# Antibody substitutions against the toxin HicA

The antibody Fv examined here covers a helical patch near the C-terminus of the toxin HicA, along with neighboring loops and the N-terminal segment. The surface mixes acidic and hydrophobic side chains on the helix with basic ones in the loops.

Target sequence: MAKLPNLKPREIAEILLNAGFVEETTKSAHRTYRHPTKRKYTTVSFHPGTIPQGTFRAIIRQTGMTPEEFLSYKKRKK

Starting design: VH: QVQLVQSGAEVKKPGASVKVSCKASGYTFDPNIMHWVRQAPGQGLEWMGRIFPQYDYIKYAPRLQDRVTMTRDTSTSTVYMELSSLRSEDTAVYYCAREPLPPDPGGDTKGYWGQGTTVTVSS VL: DVVMTQSPLSLPVTLGQPASISCKSSQSLVGFMDNQKLNWFQQRPGQSPRRLIYKGSNRDSGVPDRFSGSGSGTDFTLKISRVEAEDVGVYYCMQTLHDPHTFGQGTRLEIK

Co-folded model of the target and the binder:
């Protein structure tokens, strides 16, 4: 069983932004990230602590990326 | 500029283990995926698994998952593949291969393969 | 496992003539951003494989433009517009969308 690293919501959001997703305005604790040209979106719940493994896998699946592709954007911040 | 250099050929008896190393060199910052692929004599290619060394994220081919272990040593830019309980059908050339992720824009989108390590399993 | 089927398995070609290799996947290979998760590799005699084409149609750095990849979904083709002596070897397709990753059987290209 491959285990994902334990990441906080802010770290996942930074990955999504680095991958070209854009944060949409919302009035809830759930922030939606949408890719303008690939027509993918996912929602990240901002609460203290790391995101559960199952939730993290679901976020990745909704982006259409593999876990490795997703994680590769954690280092591309600039 | 990236070069993958593998450990030397090995001769093993059935039931033994083998550990093959693959060292990345050439001054590349390397968070990329490393695959292991083997080729039995006169046969095609078989994917064994992959490791993403930065996160120690590993996927094994199901057919081999009970016998293969992949590890890394980030301080030496080296990944390892260990295959246990060797059988004659494990006789093959074992390759490491780099998958750049994402392939753009880091400039270096090229897939690199090591030179191969021949493992011979005979009584 | 996703089965990758290459044809032909043996491909004798006259020097300077075109060559075409088919690769068919038992499942769709469309991944993130509609990328085709299909690579082509060349293995010259006595050498390690080298990647020619990634994501279905992108030539790797240093690969001559006589090599081209096309196709989508389940059907893919590698073409060599004019075969040269250095092109002798075995060509493999590989899918990277589904685990385990799987290769075609290989196509042996020879000059007749």

All structures and outcomes below are predicted by computation, and none has been measured. Binder residues carry the label VH or VL, and unlabeled residues belong to the target. Numbering runs sequentially along each chain and follows no antibody scheme.

At the start, VH Tyr55 and VH Tyr57 span the target's N-terminal segment and the helix, while VH Arg50 and VL Lys37 form salt bridges with Glu68 and Glu69, respectively. Each candidate is built from and compared with the working design, the best one so far.

## VH P31R

VH Pro31, in CDR-H1, has no lasting contact with the target. Replacing it with arginine is computed to be favorable, and this candidate becomes the working design.

The arginine hydrogen-bonds to the backbone of Ser72 and lies against Arg76, while contact with Tyr73 passes from VH Pro102 to VH Pro103. The added hydrogen bond and packing probably outweigh the cost of bringing two positive charges together.

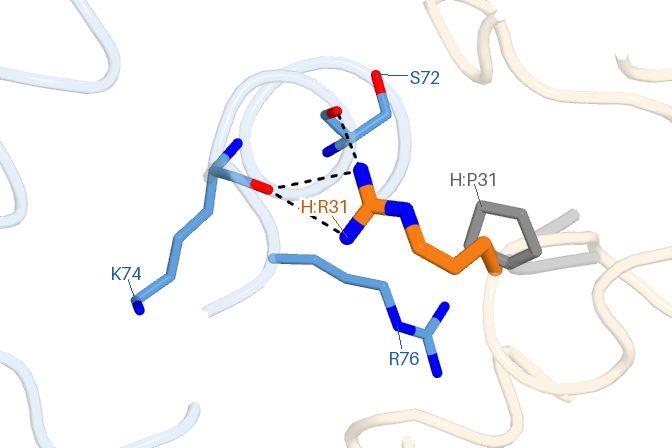
VH P31R is shown with Ser72, Lys74 and Arg76, with the old side chain in gray, the new one in orange and target residues in blue. Only one of the repeated predictions is pictured each time, with dashes for its possible hydrogen bonds; the discussion ignores those that don't recur across predictions.

## VH I33N, VH R50D and VL F32M

VH Ile33 and VH Arg50 both rest against Glu68, and VL Phe32 touches Phe21, His35, Lys40, Gly64 and Met65. Changing all three is computed to be strongly unfavorable, and the candidate is dropped.

The complex cannot be modelled reliably, so there are no new contacts to read. Repulsion between the new aspartate and Glu68 is plausible but cannot be separated from the other changes.

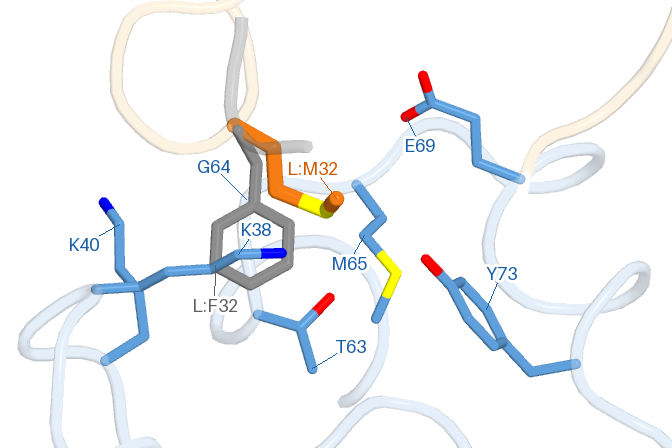
VL F32M is shown with target residues including Gly64, Met65 and Glu69.

## VL F32G

Glycine removes the CDR-L1 ring that lies against Phe21, Met65 and their neighbors. The substitution is computed to be roughly neutral, and the phenylalanine stays.

VL Gly32 forms a hydrogen bond with Gly64, main chain to main chain, which may compensate for the lost packing.

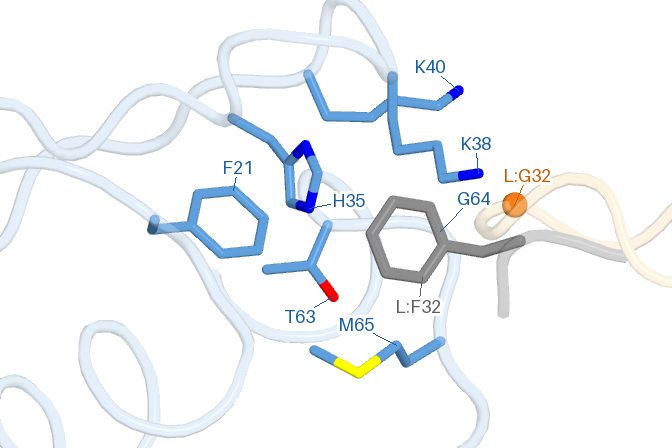
VL F32G is shown with target residues including Phe21, His35, Gly64 and Met65.

## VH I58V

VH Ile58, in CDR-H2, only grazes Ala2. Shortening it to valine is computed to be unfavorable, so the isoleucine is kept.

Valine grazes Ala2 as well, and the contacts do not explain the difference.

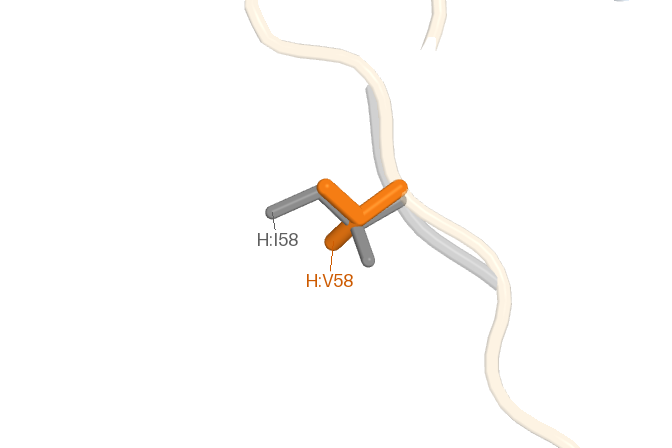
VH I58V is shown with no target residue near enough to draw.

## VH R31L, VH P102D and VL M33G

VH Arg31 engages the Ser72 backbone and Arg76, VH Pro102 makes a backbone hydrogen bond to Ser72, and VL Met33 leans on Met65. This combination is computed to be strongly unfavorable and is set aside.

The leucine still meets Arg76 but loses the hydrogen bond, the aspartate sits near Glu69, and the glycine merely brushes Lys38. Charge repulsion and lost contacts could each contribute, despite a new backbone hydrogen bond between VL Phe32 and Gly64.

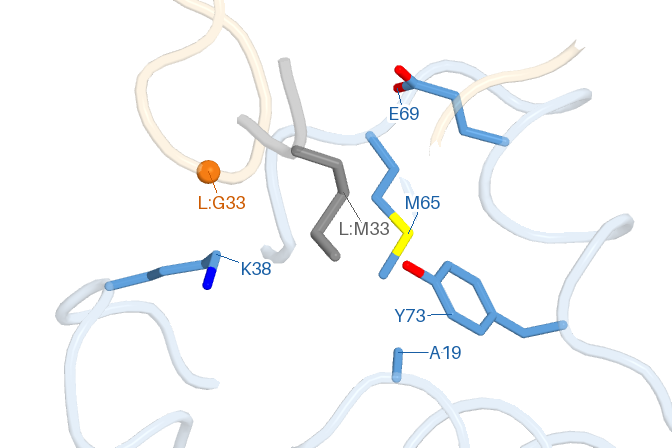
VL M33G is shown with target residues including Lys38 and Met65.

## VH R31L and VH Y57L

Here the replacement of VH Arg31, the partner of Ser72 and Arg76, is paired with that of VH Tyr57, which covers Ala2, Lys3, Leu4, Pro67 and Glu68. The pair is computed to be unfavorable, leaving the working design unchanged.

VH Leu31 makes no steady contact, and VH Leu57 no longer reaches Ala2 or Lys3. The salt bridge from VH Asp30 to Arg76 also disappears, as does some packing on Leu71 and Lys74. Either substitution could be responsible.

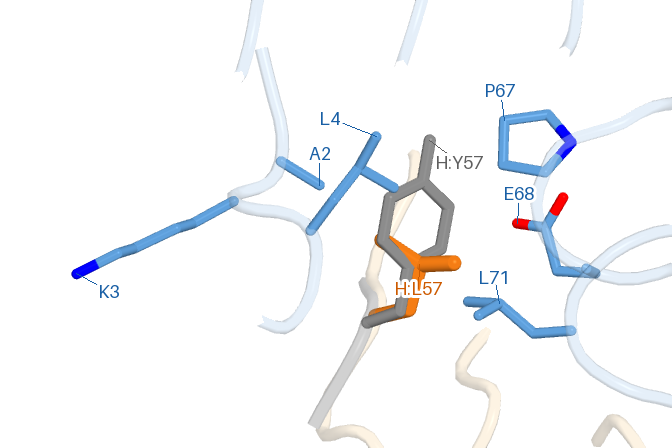
VH Y57L is shown with Ala2, Lys3, Leu4, Pro67, Glu68 and Leu71.

## VL N35W and VL K37H

In CDR-L1, VL Asn35 has no regular partner, while VL Lys37 pairs with Glu69. The candidate is computed to be about neutral and is not adopted.

The tryptophan packs against Glu69 and the histidine hydrogen-bonds to it. These gains may offset the lost salt bridges, from VL Lys37 to Glu69 and from VH Asp30 to Arg76.

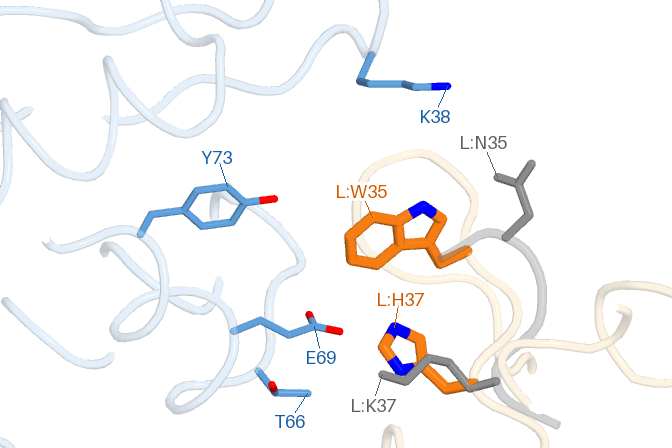
VL N35W and VL K37H are shown with Lys38, Thr66, Glu69 and Tyr73.

## VH T28S and VH R50S

VH Thr28 skims Arg76, and VH Arg50, in CDR-H2, lies against Glu68 in a salt bridge. Serine at both positions is computed to be favorable, and both substitutions enter the working design.

VH Ser28 has no steady contact and VH Ser50 hardly reaches Glu68, but VH Lys59 now forms a salt bridge with that glutamate. A smaller residue at VH position 50 may let the lysine take over, although this candidate does not isolate the effect.

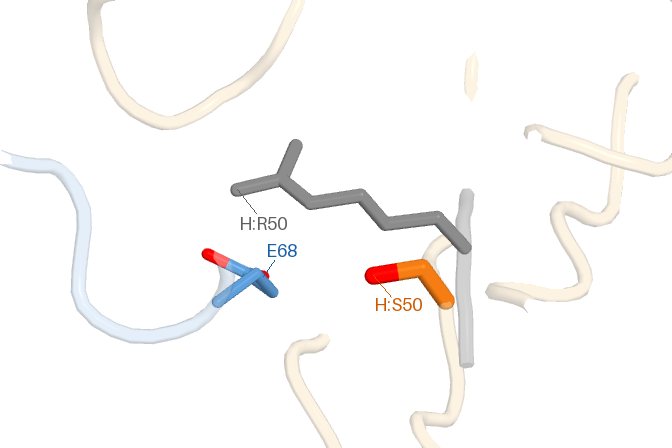
VH R50S is shown with Glu68.

## VH Y55E, VH L101H and VL K37T

VH Tyr55 sits against Pro5, Leu71 and Lys74, VH Leu101 meets Glu68 and Ser72, and VL Lys37 pairs with Glu69. Together the substitutions are computed to be strongly unfavorable, and none is kept.

The glutamate gains a salt bridge with Lys74 but gives up Pro5 and Leu71. The histidine retains only Ser72, the threonine loses Glu69, and VL Asp99 ends up near the like-charged Glu68. The new ion pair probably cannot repay the lost hydrophobic cover and poorer charge matching along the helix.

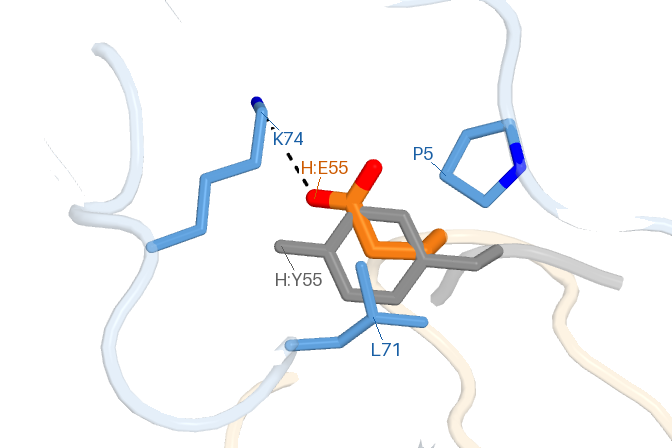
VH Y55E is shown with Pro5, Leu71 and Lys74.

## VH S50K and VH P103L

VH Ser50 makes only glancing contact with Glu68, as does VH Pro103, in CDR-H3, with Ser72. This candidate is computed to be strongly unfavorable and is discarded.

The new lysine forms a salt bridge with Glu68 and the leucine reaches Tyr73. However, Glu68 loses its bridge to VH Lys59 and its packing with VH Tyr57, which suggests that a long cation at VH position 50 displaces better partners.

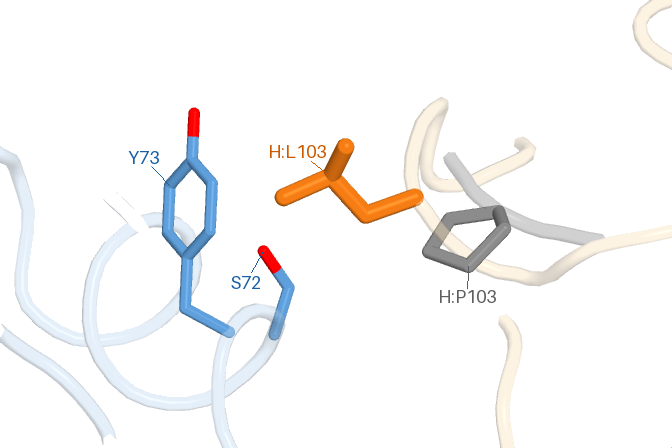
VH P103L is shown with Ser72 and Tyr73.

## VH Q54E, VH P103Y and VL K37R

VH Gln54 brushes Arg76, VH Pro103 brushes Ser72, and VL Lys37 pairs with Glu69. The set is computed to be favorable, and all three substitutions are carried forward.

VH Tyr103 lies against Ser72 and Tyr73 and makes a backbone hydrogen bond to Ser72, while the glutamate and arginine repeat their predecessors' contacts. Elsewhere, VH Arg31 adds a hydrogen bond to the Lys74 backbone and VH Pro102 meets Glu69. The tyrosine's broad ring offers the most visible explanation, but the credit here belongs to the group.

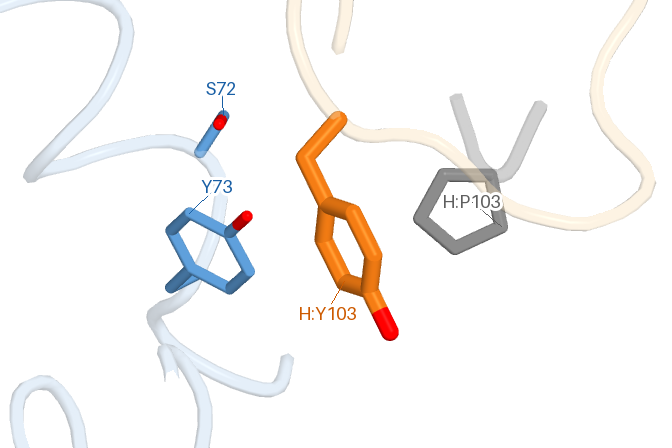
VH P103Y is shown with Ser72 and Tyr73, with the old binder superimposed on the new pose.

## VH S50R

Arginine returns in place of VH Ser50, which scarcely meets Glu68. The reversal is computed to be unfavorable, so serine remains.

The salt bridge from this position to Glu68 reappears, but VH Lys59 loses its packing on Glu68, VH Phe52 loses Leu71, and VH Arg31 loses its bond to Lys74. This single change supports the idea that a long side chain here costs its neighbors more than it contributes.

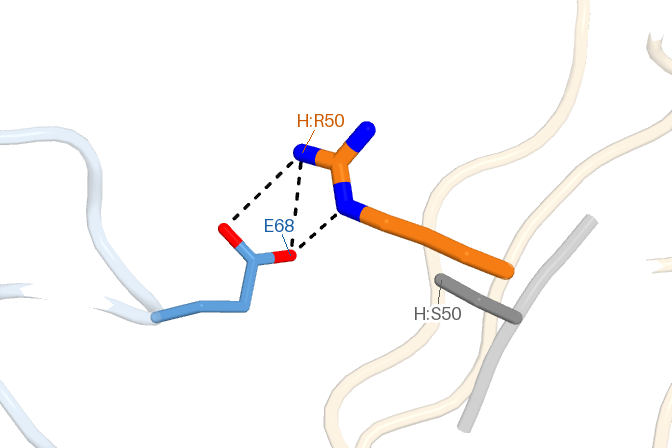
VH S50R is shown with Glu68.

## VH F52L

VH Phe52, in CDR-H2, rests on Leu71. Leucine in its place is computed to be essentially neutral, and the working design keeps the ring.

The smaller side chain only just reaches Leu71, so close packing from this position seems to matter little.

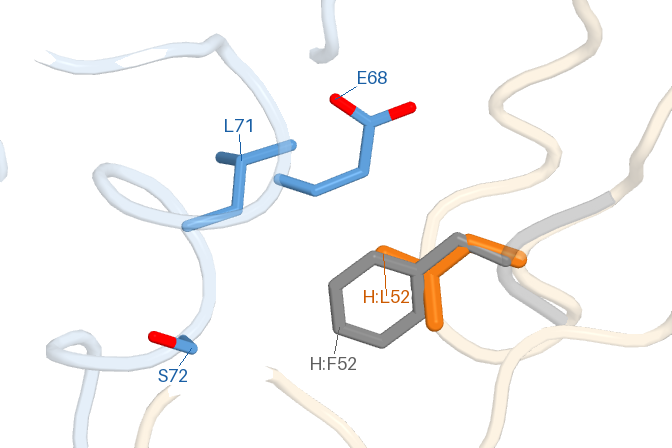
VH F52L is shown with Glu68, Leu71 and Ser72.

## VH D30E, VH F52Y and VH Y57Q

VH Asp30 pairs with Arg76, VH Phe52 touches Leu71, and VH Tyr57 links the N-terminal segment to Pro67 and Glu68. The triple substitution is computed to be strongly unfavorable and is not retained.

The glutamate loses the salt bridge, the new tyrosine hardly meets Leu71, and the glutamine keeps only Ala2. VH Arg31 also loses its bonds to the Ser72 and Lys74 backbones. The penalty probably reflects losses across both CDR-H1 and CDR-H2.

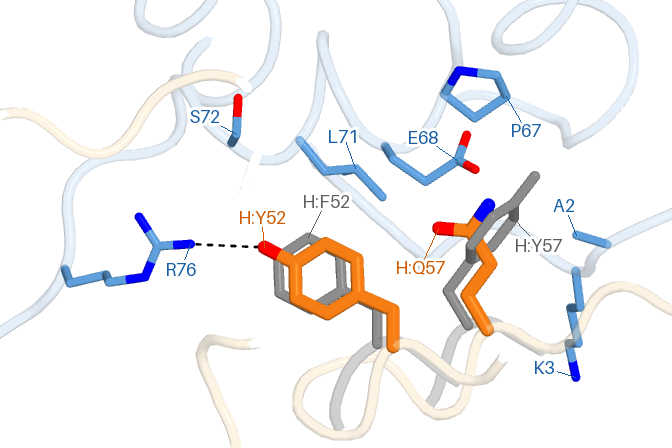
VH Y57Q and VH F52Y are shown with target residues including Ala2, Pro67, Glu68 and Leu71.

## VH Y57L and VH Y103P

VH Tyr57 covers Ala2 through Leu4, Pro67 and Glu68, while VH Tyr103 covers Ser72 and Tyr73. Removing both aromatic rings is computed to be unfavorable, and the tyrosines stay.

The leucine gives up Lys3 and Leu4, the proline only skims Ser72, and VH Pro102 loses Glu69. Reduced coverage is the likely cause, though its division between the two sites is unknown.

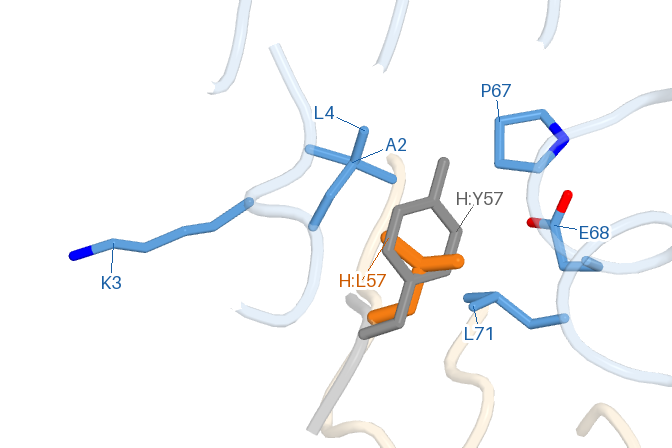
VH Y57L is shown with target residues including Lys3, Leu4, Pro67 and Glu68.

## VH Y103L and VL F32H

VH Tyr103 engages Ser72 and Tyr73. VL Phe32 now lies against Phe21, Lys38 and Met65, with backbone hydrogen bonds to Lys38 and Glu69. Replacing the two is computed to be unfavorable, and the working design stands.

The leucine preserves the packing but not the backbone hydrogen bond, the histidine touches just Met65 and Glu69, and VH Pro102 again loses Glu69. Since main-chain bonds disappear, the substitutions may be shifting how the loops sit.

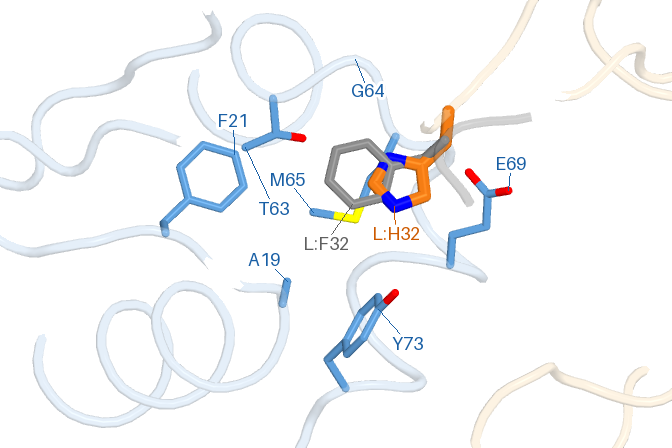
VL F32H is shown with target residues including Phe21, Met65 and Glu69.

## The final design and what HicA asks of a binder

The best design in the series carries VH T28S, P31R, R50S, Q54E and P103Y with VL K37R. It is computed to be far more favorable than the start, and its interface is predicted with confidence.

Final design: VH: QVQLVQSGAEVKKPGASVKVSCKASGYSFDRNIMHWVRQAPGQGLEWMGSIFPEYDYIKYAPRLQDRVTMTRDTSTSTVYMELSSLRSEDTAVYYCAREPLPYDPGGDTKGYWGQGTTVTVSS VL: DVVMTQSPLSLPVTLGQPASISCKSSQSLVGFMDNQRLNWFQQRPGQSPRRLIYKGSNRDSGVPDRFSGSGSGTDFTLKISRVEAEDVGVYYCMQTLHDPHTFGQGTRLEIK

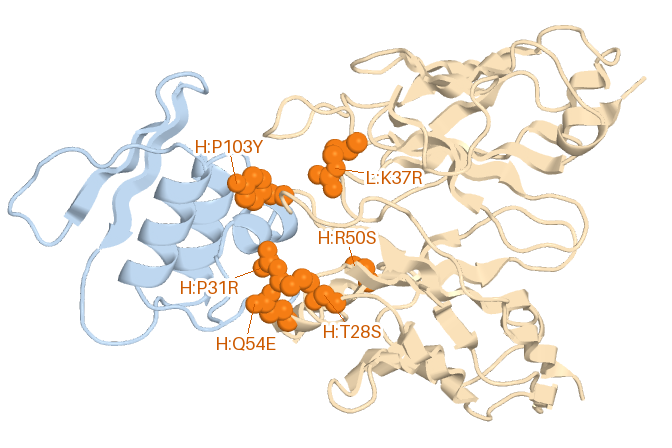
The whole final complex is shown with the target in pale blue, the binder in pale orange and side chains that differ from the start as orange spheres.

The predictions favor broad aromatic cover: VH Tyr55 and VH Tyr57 where the N-terminal segment meets the helix, and VH Tyr103 over Ser72 and Tyr73. The evidence for each comes from grouped substitutions. The rings at VH position 52 and VL position 32 appear less important, since leucine and glycine, respectively, replace them with little effect.

Among polar contacts, arginine at VH position 31 has the most direct support, donating hydrogen bonds to the target backbone. The favored design also matches charges, with VH Lys59 on Glu68, VL Arg37 on Glu69, VH Asp30 on Arg76 and VL Asp34 on Lys38. It has a small serine at VH position 50 and keeps isoleucine at VH position 58.

The predictions disfavor candidates that put acidic residues beside Glu68 or Glu69, strip away the tyrosines, or place a long cation at VH position 50. On this surface, an added salt bridge is not expected to help when it costs the contacts around it.